User: I want to learn which changes improve a nanobody against a sigma factor-like helix-turn-helix DNA-binding protein from Candidatus Binatus sp. The chains are below, each numbered sequentially from its first residue. What surface does the binder cover?
Target: MKRQLNARKSTLPDVNHREDEARQLLAALPSQEQRIVRMRFGIDSEDYAVKEVARVLGISEAEVRTVEDKFLGRFRQTGPT
Starting nanobody: QVQLVESGGGSVQPGGSLRLSCVVSGYLSGNSVLGWFRQVPGKGLEWVSGIIRFDDGPYYADSVKGRFTISQDNAKNTVYLQMNSLKPEDTAMYYCAARHFLGSYSSSYSYWGKGTQVTVSS

A model of the two together, with the target as the first chain:
Amino acid sequence: MKRQLNARKSTLPDVNHREDEARQLLAALPSQEQRIVRMRFGIDSEDYAVKEVARVLGISEAEVRTVEDKFLGRFRQTGPT
Amino acid sequence: QVQLVESGGGSVQPGGSLRLSCVVSGYLSGNSVLGWFRQVPGKGLEWVSGIIRFDDGPYYADSVKGRFTISQDNAKNTVYLQMNSLKPEDTAMYYCAARHFLGSYSSSYSYWGKGTQVTVSS
Repeated sequence: MKRQLNARKSTLPDVNHREDEARQLLAALPSQEQRIVRMRFGIDSEDYAVKEVARVLGISEAEVRTVEDKFLGRFRQTGPT
Repeated sequence: QVQLVESGGGSVQPGGSLRLSCVVSGYLSGNSVLGWFRQVPGKGLEWVSGIIRFDDGPYYADSVKGRFTISQDNAKNTVYLQMNSLKPEDTAMYYCAARHFLGSYSSSYSYWGKGTQVTVSS
């Protein structure tokens, strides 16, 4: 552990805090909304267009856009840190 | 598929300026993180600056804040690093790199350029 905290840690990128914030926001969404965001952003998969997410999940394109806009709006309100 | 090509390196005197470019070819989604890294021979990689493509919040290492500016031109699929007030300690090979936002826990970048040399000497 102590050896891992040395020079390598100090030279690594620090955008991880923004990603940690995004993960917390994502985890606070209902499960279906989490699926929508994961598909739209390509989290652990390829990204999907709004129409394709709507088709795969059996929901309207408007619902996909509403969820995405809610997530992005919240994410932008947290930054910058 | 995705290729990153850096350019704009060179030799300058202390206090000089250089502008690095990173041209992205192939598909890189709008949810990507682009970063500039630098390496002095025999030392580890140092993160210099980064941008989340869908967010306007550029990020900088403390050692370069106020001197370097990252920006992007989406029409040219290019990310820039404007380097002002250069110091001898900025001498390094500079790399452009990309990864997906929220792709993994580590800050592992999946795509790397071959680098462009920046040399600051009197």

Expert: It covers a groove-like patch of mixed character. One target helix supplies Val15, Arg18, Glu19, Ala22 and Arg23; Phe41, Leu72 and Phe75 add greasy surface, and Ile43, Asp44 and Asp47 lie in a nearby loop. In the starting model, the binder's Asp55 and Arg99 form salt bridges with the target's Arg18 and Glu19, while its Phe54, Tyr59, Phe101 and Leu102 do much of the packing. Nothing here comes from a laboratory: the structures are computed, and each effect is called from a structure prediction model's own rating of the interface.

User: Take S108G with Y109D, both in CDR3. Neither old side chain has a steady target contact. In a hypothetical where the working design acquires this pair, which direction would binding move?

Expert: Downward, most likely, by prediction. The starting design remains the working design. The model doesn't settle on a placement for the variant, so no new contacts can be read. With no steady contacts beforehand either, the interface doesn't explain the drop.

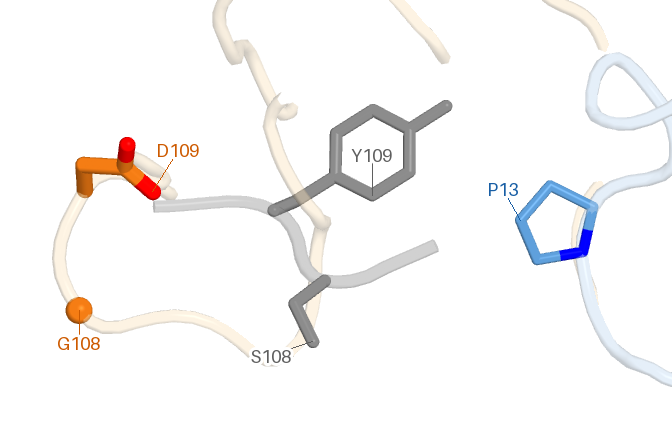
Close-up of S108G and Y109D, old side chains gray and new ones orange, near the target's Pro13 in blue. Only one of the repeated predictions is pictured each time, with dashes for its possible hydrogen bonds; the text counts only contacts that most of the models share.

User: Next, F54L in CDR2 with Y109D in CDR3. Phe54 packs against the target's Phe41, Leu72 and Phe75; Tyr109 has no steady contact. For a short answer, what is the expected effect on binding?

Expert: Expected to diminish binding, so the working design is unchanged. The variant's placement is again too uncertain to read. Leucine is greasy but smaller than phenylalanine and lacks its ring, so weaker packing is a possible reason. Y109D came along too, and the two effects can't be separated.

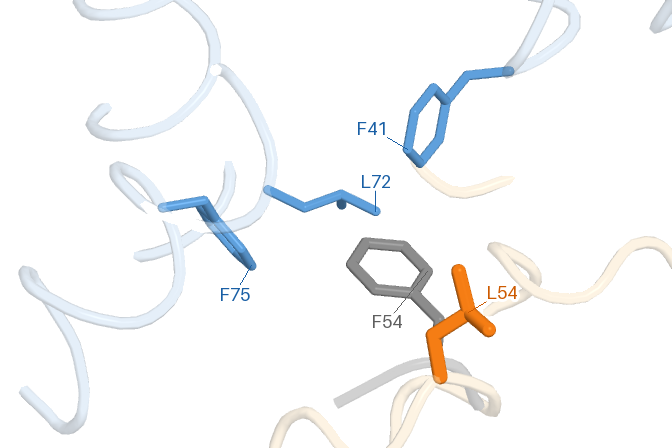
Close-up of F54L, with the target's Phe41, Leu72 and Phe75.

User: Now R99L and H100W, neighbours in CDR3. Arg99 forms a salt bridge with the target's Glu19, and His100 only grazes that same residue. With respect to the target, does this variant bind more tightly than the working design?

Expert: No; binding is predicted to be weaker, and neither substitution is kept. The new side chains have no reliable modelled position. Leucine carries no charge, so it can't replace the salt bridge to Glu19, which probably contributes. The share belonging to H100W is unknown.

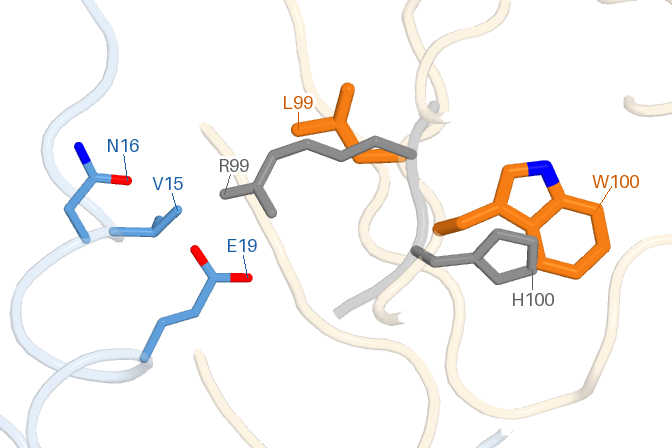
Close-up of R99L and H100W, with the target's Val15, Asn16 and Glu19.

User: Consider F54L again, this time with Y59R, also in CDR2. Phe54 packs on the target's Phe41, Leu72 and Phe75. Tyr59 packs on Val15 and Arg18 and hydrogen-bonds to Arg18. I'm curious whether this pair leaves the target bound more firmly.

Expert: No, just as firmly, by prediction, and the working design stays as it was. Leu54 keeps all three packing partners, and its backbone gains a hydrogen bond to the target's Arg76. Arg59 turns to Asp14 but sits near Arg18, a like charge. Binder Phe101 also gains packing on Arg18, while Leu102 loses its backbone bond to Glu19. These gains and losses may roughly cancel.

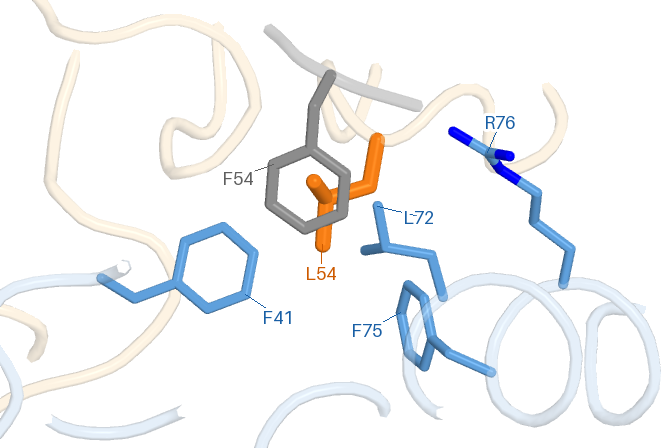
Close-up of F54L, with the target's Phe41, Leu72, Phe75 and Arg76.

User: Could Y59W with L102R give the binder a tighter hold on the target? Tyr59 packs on Val15 and Arg18 and bonds to Arg18. Leu102, in CDR3, packs on Glu19, Ala22, Arg23 and Ile43, with a backbone hydrogen bond to Glu19.

Expert: No, a looser hold is predicted, and the pair is dropped. No dependable pose emerges. One plausible reason is that arginine at 102 puts a positive charge beside the target's Arg23, in a spot where leucine was packing. Y59W could matter as well.

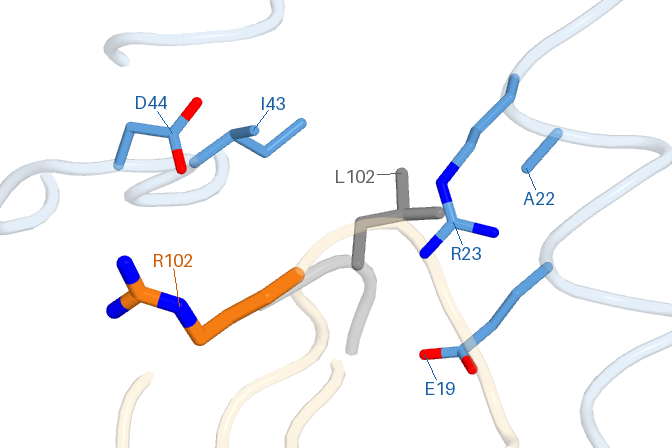
Close-up of L102R, with the target's Glu19, Ala22, Arg23, Ile43 and Asp44.

User: Then P58A in CDR2 with S104T in CDR3. Pro58 has no steady contact, and Ser104 only brushes the target's Arg23. If this variant were made, would it lose grip on the target?

Expert: No, its grip would tighten, and by a large margin, according to the prediction. Both substitutions enter the working design. Thr104 now hydrogen-bonds to the target's Asp44 through both side chain and backbone, whereas Ala58 still touches nothing steadily. Binder Ser29 also gains contacts with Phe41 and Asp47. A small polar side chain plausibly suits acidic Asp44, though the pair was only tried together.

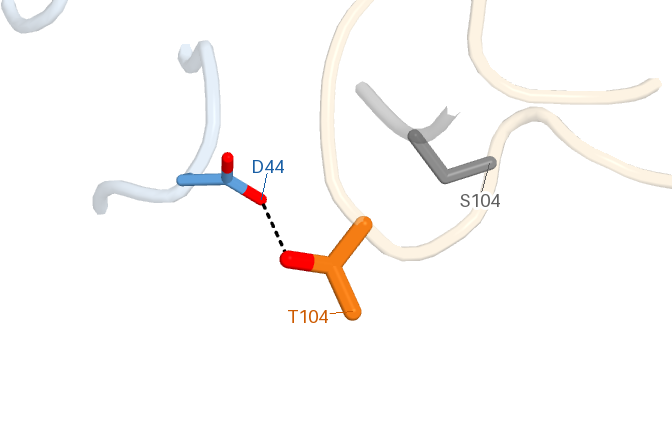
Close-up of S104T, with the target's Asp44.

User: On that design, G30W in CDR1 joins S107D in CDR3. Gly30 hardly meets the target's Phe41; Ser107 shares a backbone-to-backbone hydrogen bond with Lys9. In a hypothetical where the working design acquires both, which direction would binding move?

Expert: Upward, most likely; the predicted gain is clear, and both are carried forward. Trp30 packs on the target's Phe41, and its backbone bonds to Asp47. Asp107 keeps the backbone bond and adds a salt bridge to Lys9. Aromatic packing and opposite charges both fit as reasons, but their shares can't be told apart.

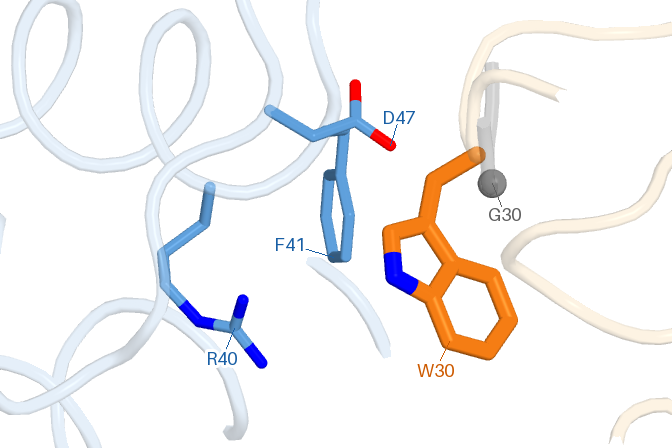
Close-up of G30W, with the target's Arg40, Phe41 and Asp47.

User: Four together: S29T, F54N, G103H and D107S. Ser29 hydrogen-bonds to the target's Asp47; Phe54 packs on Phe41, Phe71, Leu72 and Phe75; Gly103 grazes Asp44; Asp107 holds Lys9 by backbone and salt bridge. What is the expected effect on binding, in brief?

Expert: Expected to diminish binding, and heavily. The working design keeps its four original residues. The variant has no trustworthy pose, so the damage can't be assigned. Polar asparagine is a poor match for the greasy surroundings of position 54, and serine can't form aspartate's salt bridge at 107; either may contribute.

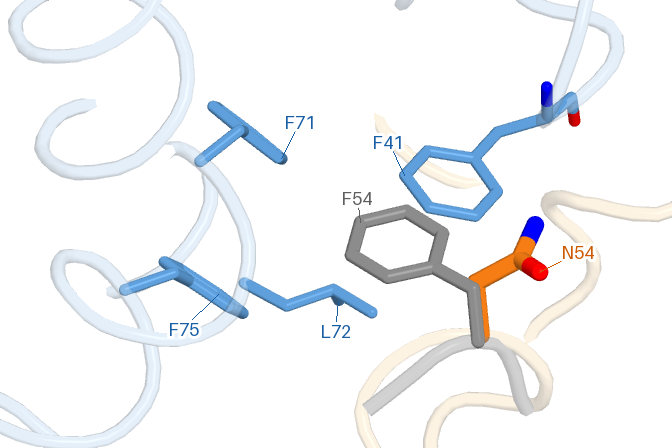
Close-up of F54N, with the target's Phe41, Phe71, Leu72 and Phe75.

User: Now R99E and G103R, both in CDR3. In the present model Arg99 packs on the target's Lys9 instead of pairing with Glu19, and Gly103 barely reaches Asp44. With respect to the target, does this variant bind more tightly than the working design?

Expert: No; binding is predicted to be much weaker, so neither is adopted. Glu99 still packs on Lys9, while Arg103 finds no steady partner. Elsewhere, Asn31 loses its contacts with the target's Gly42, and Thr104 loses its backbone bond to Asp44. Those losses fit the direction, but the contacts don't fully explain the size of the fall.

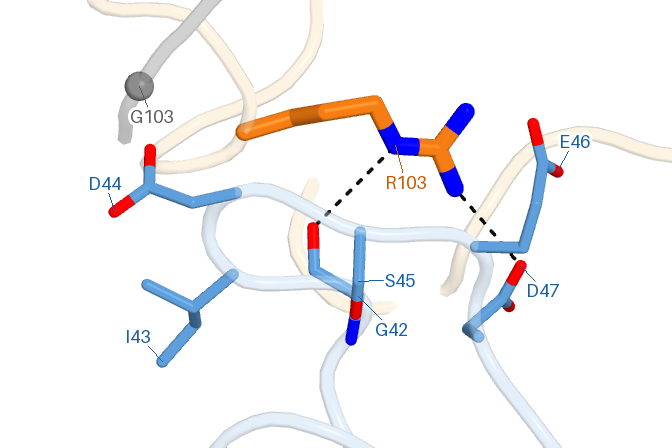
Close-up of G103R, with the target's Gly42, Ile43, Asp44, Ser45, Glu46 and Asp47.

User: G103R returns with F54L. Phe54 packs on the target's Phe41, Phe71, Leu72 and Phe75, and Gly103 makes only slight contact with Asp44. Does this variant leave the target bound more firmly?

Expert: No, far less firmly, by prediction, and the working design stands. Arg103 does bond to the backbone of the target's Gly42 and Ser45, but the whole pose shifts. Leu54 keeps only Leu72 and Phe75 as packing partners, and binder Tyr27 and Trp30 lose their contacts with Asp47. The smaller side chain at 54 may account for some of the lost packing.

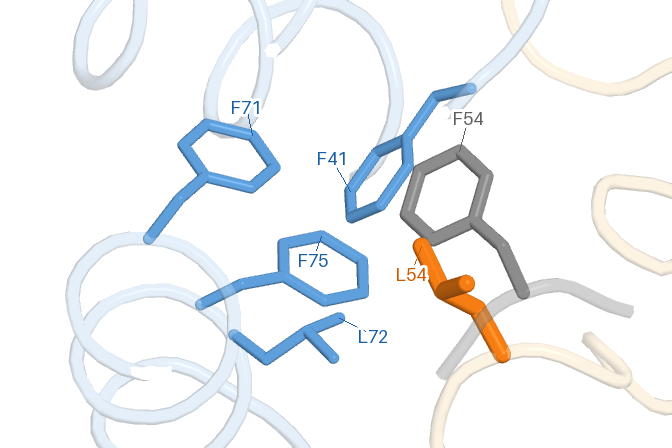
Close-up of F54L, with the target's Phe41, Phe71, Leu72 and Phe75.

User: Could G103R with S108G give the binder a tighter hold? Gly103 is near the target's Asp44 without real contact, and Ser108 packs on Arg8.

Expert: No, a much looser hold is predicted, and both are left out. Arg103 bonds to the backbone of the target's Gly42, but Gly108 touches nothing steadily, and the pose shifts again. Tyr27 and Trp30 once more lose Asp47. Glycine has no side chain to pack on Arg8, which explains that local loss but perhaps not the whole effect.

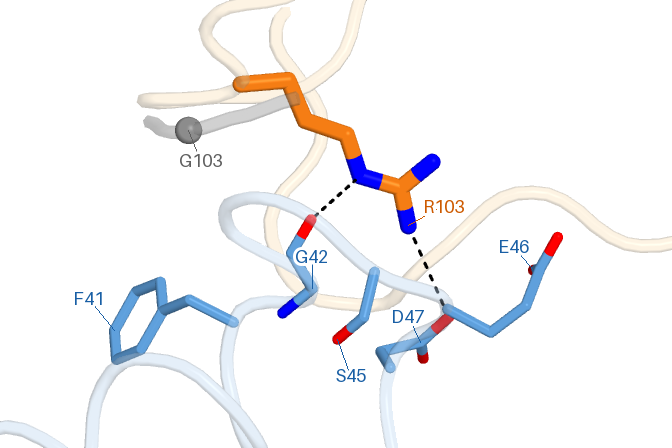
Close-up of G103R, with the target's Phe41, Gly42, Ser45, Glu46 and Asp47.

User: Another set of four: W30F, I52L, L102M and G103S. Trp30 packs on the target's Phe41 and bonds to Asp47 through its backbone; Ile52 packs on Phe75; Leu102 packs on Glu19, Ala22 and Ile43; Gly103 scarcely meets Asp44. If this variant were made, would it lose grip?

Expert: Yes, its grip would loosen greatly, the prediction says, and none of the four is kept. Phe30 still packs on the target's Phe41, and Met102 gains partners, so local packing looks sound. The visible losses are around Asp47, where Tyr27, Ser29 and residue 30 all let go. They may matter, but the contacts don't show which substitution is responsible.

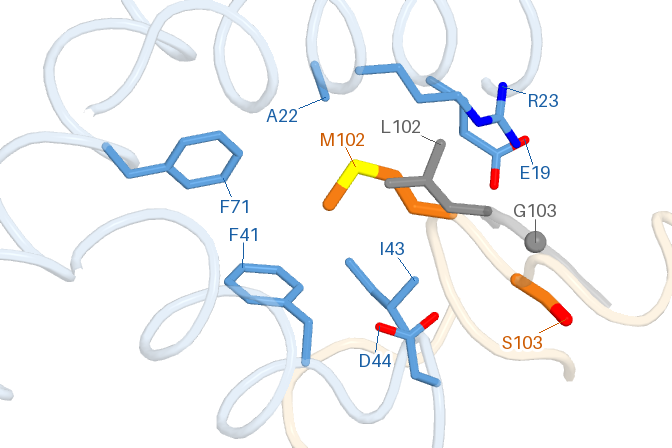
Close-up of L102M and G103S, with the target's Glu19, Ala22, Arg23, Phe41, Ile43, Asp44 and Phe71.

User: What about Y27K, F54L, G103R and Y109D combined? Tyr27, in CDR1, packs on and hydrogen-bonds to the target's Asp47. Phe54 packs on Phe41, Phe71, Leu72 and Phe75; Gly103 skims Asp44; Tyr109 packs on Ala7 and Leu12 and shares a backbone bond with Ala7. Which direction would binding move?

Expert: Upward, most likely; a clear gain is predicted, and all four join the working design. The pose shifts, and Arg103 now forms a salt bridge with the target's Glu19, hydrogen-bonds to Asn16, and bonds through its backbone to Glu19 and Arg23. Lys27 and Asp109 have no steady contacts, and Leu54 keeps only Phe41. Arg103's opposite charge to Glu19 is the likeliest visible benefit, though the four weren't separated.

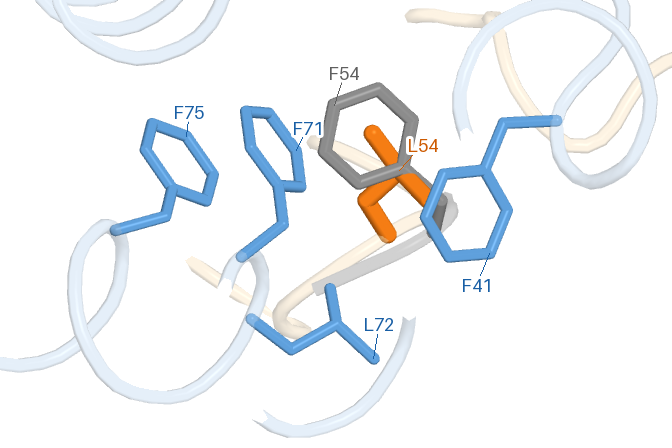
Close-up of F54L, with the target's Phe41, Phe71, Leu72 and Phe75.

User: From there, Y59R, F101D, L102Q and R103G. Tyr59 packs on the target's Asp14, Val15, Arg18 and Pro80 and bonds to Arg18. Phe101 packs on Val15, Arg18, Glu19, Ala22 and Phe75; Leu102 on Glu19, Ala22, Arg23 and Ile43; Arg103 holds Asn16, Glu19 and Arg23. What is the expected effect?

Expert: Expected to diminish binding, by a wide margin, so the working design is untouched. The model offers no firm pose. The set takes away Arg103's charge partner for Glu19 and puts acidic Asp101 close to that same acidic residue, which plausibly hurts. No single substitution can be blamed.

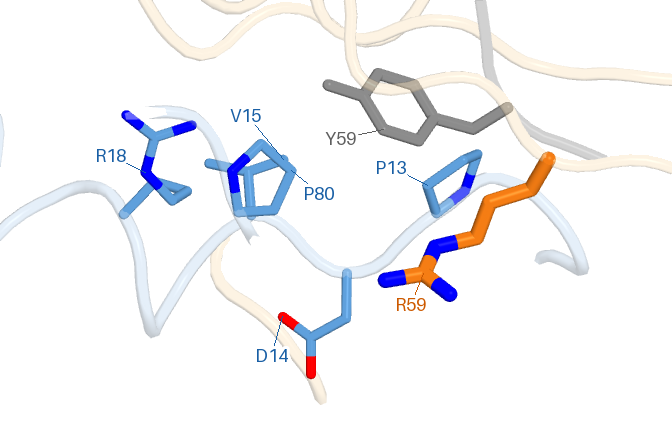
Close-up of Y59R, with the target's Pro13, Asp14, Val15, Arg18 and Pro80.

User: Next, D55M in CDR2 and T104L in CDR3. Asp55 forms a salt bridge with the target's Arg18 and packs on Phe75; Thr104 packs on Asp44. Does this variant bind the target more tightly than the working design?

Expert: No; much weaker binding is predicted, and the pair is discarded. Met55 packs on the target's Phe75 and Arg76, and Leu104 reaches Leu26, Arg38, Ile43 and Asp44. That extra packing evidently doesn't compensate. Uncharged methionine can't keep the salt bridge to Arg18, a likely part of the cost, though T104L may add to it.

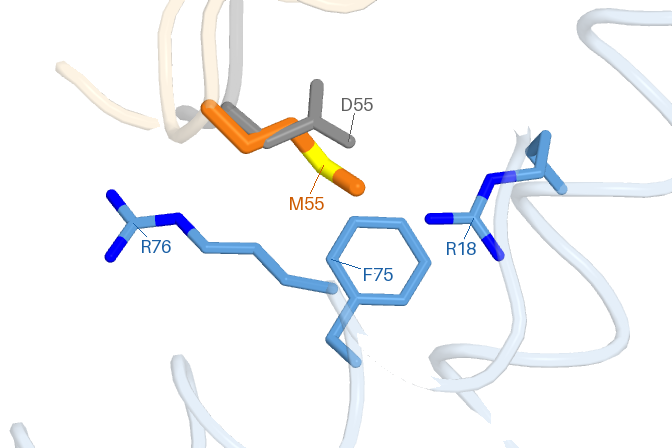
Close-up of D55M, with the target's Arg18, Phe75 and Arg76.

User: Y59D comes with R99S. Tyr59 packs on the target's Asp14, Val15, Arg18 and Pro80 and bonds to Arg18, while Arg99 lightly touches Leu12, Val15, Asn16 and Glu19. Would the target be held more firmly?

Expert: No, far less firmly, by prediction, and neither is retained. Asp59 merely grazes the target's Val15 and Asn16, Ser99 only Leu12, and the pose shifts. Aspartate is much smaller than tyrosine and has no ring, so the packing at 59 is probably missed. R99S may contribute.

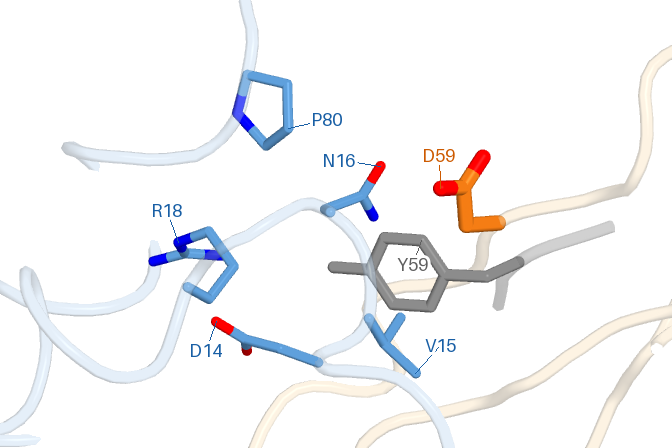
Close-up of Y59D, with the target's Asp14, Val15, Asn16, Arg18 and Pro80.

User: Could F101L with T104S, both in CDR3, tighten the hold? Phe101 packs on the target's Val15, Arg18, Glu19, Ala22 and Phe75, and Thr104 packs on Asp44.

Expert: No, the hold is predicted to stay similar, and the working design is kept. Leu101 packs only on the target's Glu19, and Ser104 barely meets Asp44. In partial exchange, binder Ile52 gains Phe75 and Leu54 gains Leu72. Leucine stays greasy and serine keeps a hydroxyl, which may be why the pair is tolerated.

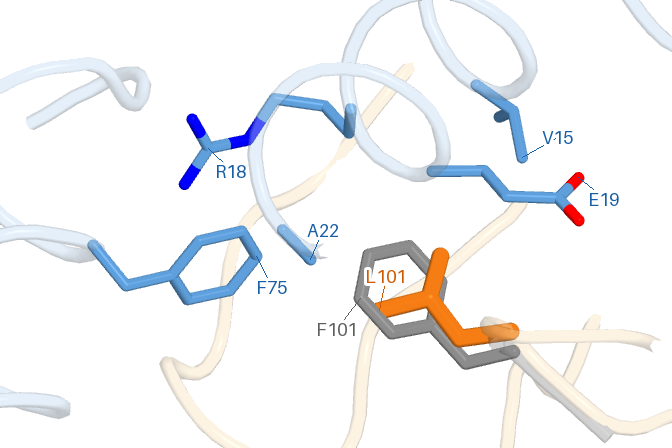
Close-up of F101L, with the target's Val15, Arg18, Glu19, Ala22 and Phe75.

User: And I52L with Y59N, both in CDR2? Ile52 packs on the target's Arg18; Tyr59 packs on Asp14, Val15, Arg18 and Pro80 and bonds to Arg18. If this variant were made, would it lose grip?

Expert: Yes, its grip would loosen greatly, by prediction, so the working design again stays. Leu52 gains packing on the target's Val15 and Phe75, but Asn59 keeps only Val15. The pose shifts, and Ser29 and Trp30 lose hydrogen bonds to the Phe41 and Asp47 region. Asparagine lacks tyrosine's bulk and ring, a likely part of the loss.

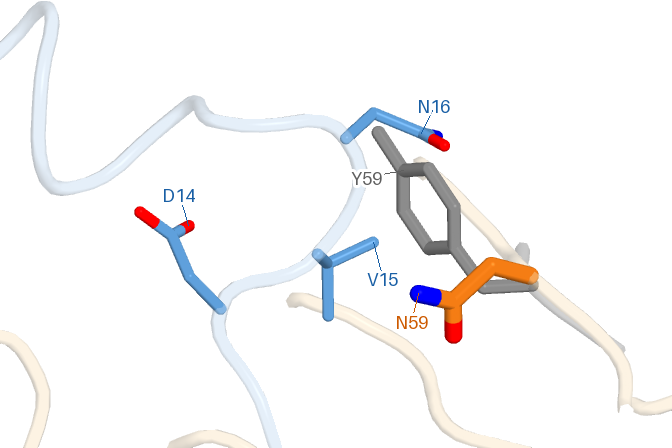
Close-up of Y59N, with the target's Asp14, Val15 and Asn16.

User: Which design stands at the end, and how does it differ from the start?

Expert: The best is the one carrying P58A, S104T, G30W, S107D, Y27K, F54L, G103R and Y109D. It is predicted to bind far better than the start, with a confidently modelled interface.
Final nanobody: QVQLVESGGGSVQPGGSLRLSCVVSGKLSWNSVLGWFRQVPGKGLEWVSGIIRLDDGAYYADSVKGRFTISQDNAKNTVYLQMNSLKPEDTAMYYCAARHFLRTYSDSDSYWGKGTQVTVSS

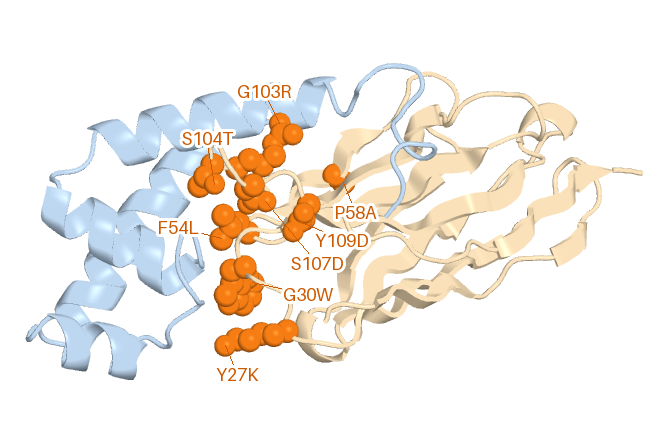
The whole final complex, target pale blue and binder pale orange, with the side chains that differ from the start as orange spheres.

User: So what does this target want from a binder?

Expert: The predictions favor a large aromatic at 59, against the target's Val15 and Arg18. Tryptophan, aspartate and asparagine there all appear in weaker variants; arginine appears once in a neutral pair and once in a much weaker set. They also favor an acid at 55 for Arg18, and greasy side chains at 101 and 102 over Glu19 and Ala22. Leucine is tolerated at 101, but arginine, glutamine and methionine at 102 all occur in losing combinations.

Near Asp44, a small hydroxyl side chain at 104 looks suitable. Tryptophan at 30 suits Phe41, and aspartate at 107 can pair with Lys9, though each rests on combined substitutions.

Context matters most at 103. Arginine there accompanies three large predicted losses, then a gain once it reaches Glu19. Leucine at 54 and aspartate at 109 also appear in both weaker and stronger variants, so none of these is a safe change on its own.

What to avoid, as far as the predictions show, is shrinking residue 59, removing the charge at 55, or placing polar or charged groups where 101 and 102 pack. Extra contacts alone are a poor guide: several weaker variants gained some while losing others or shifting the pose.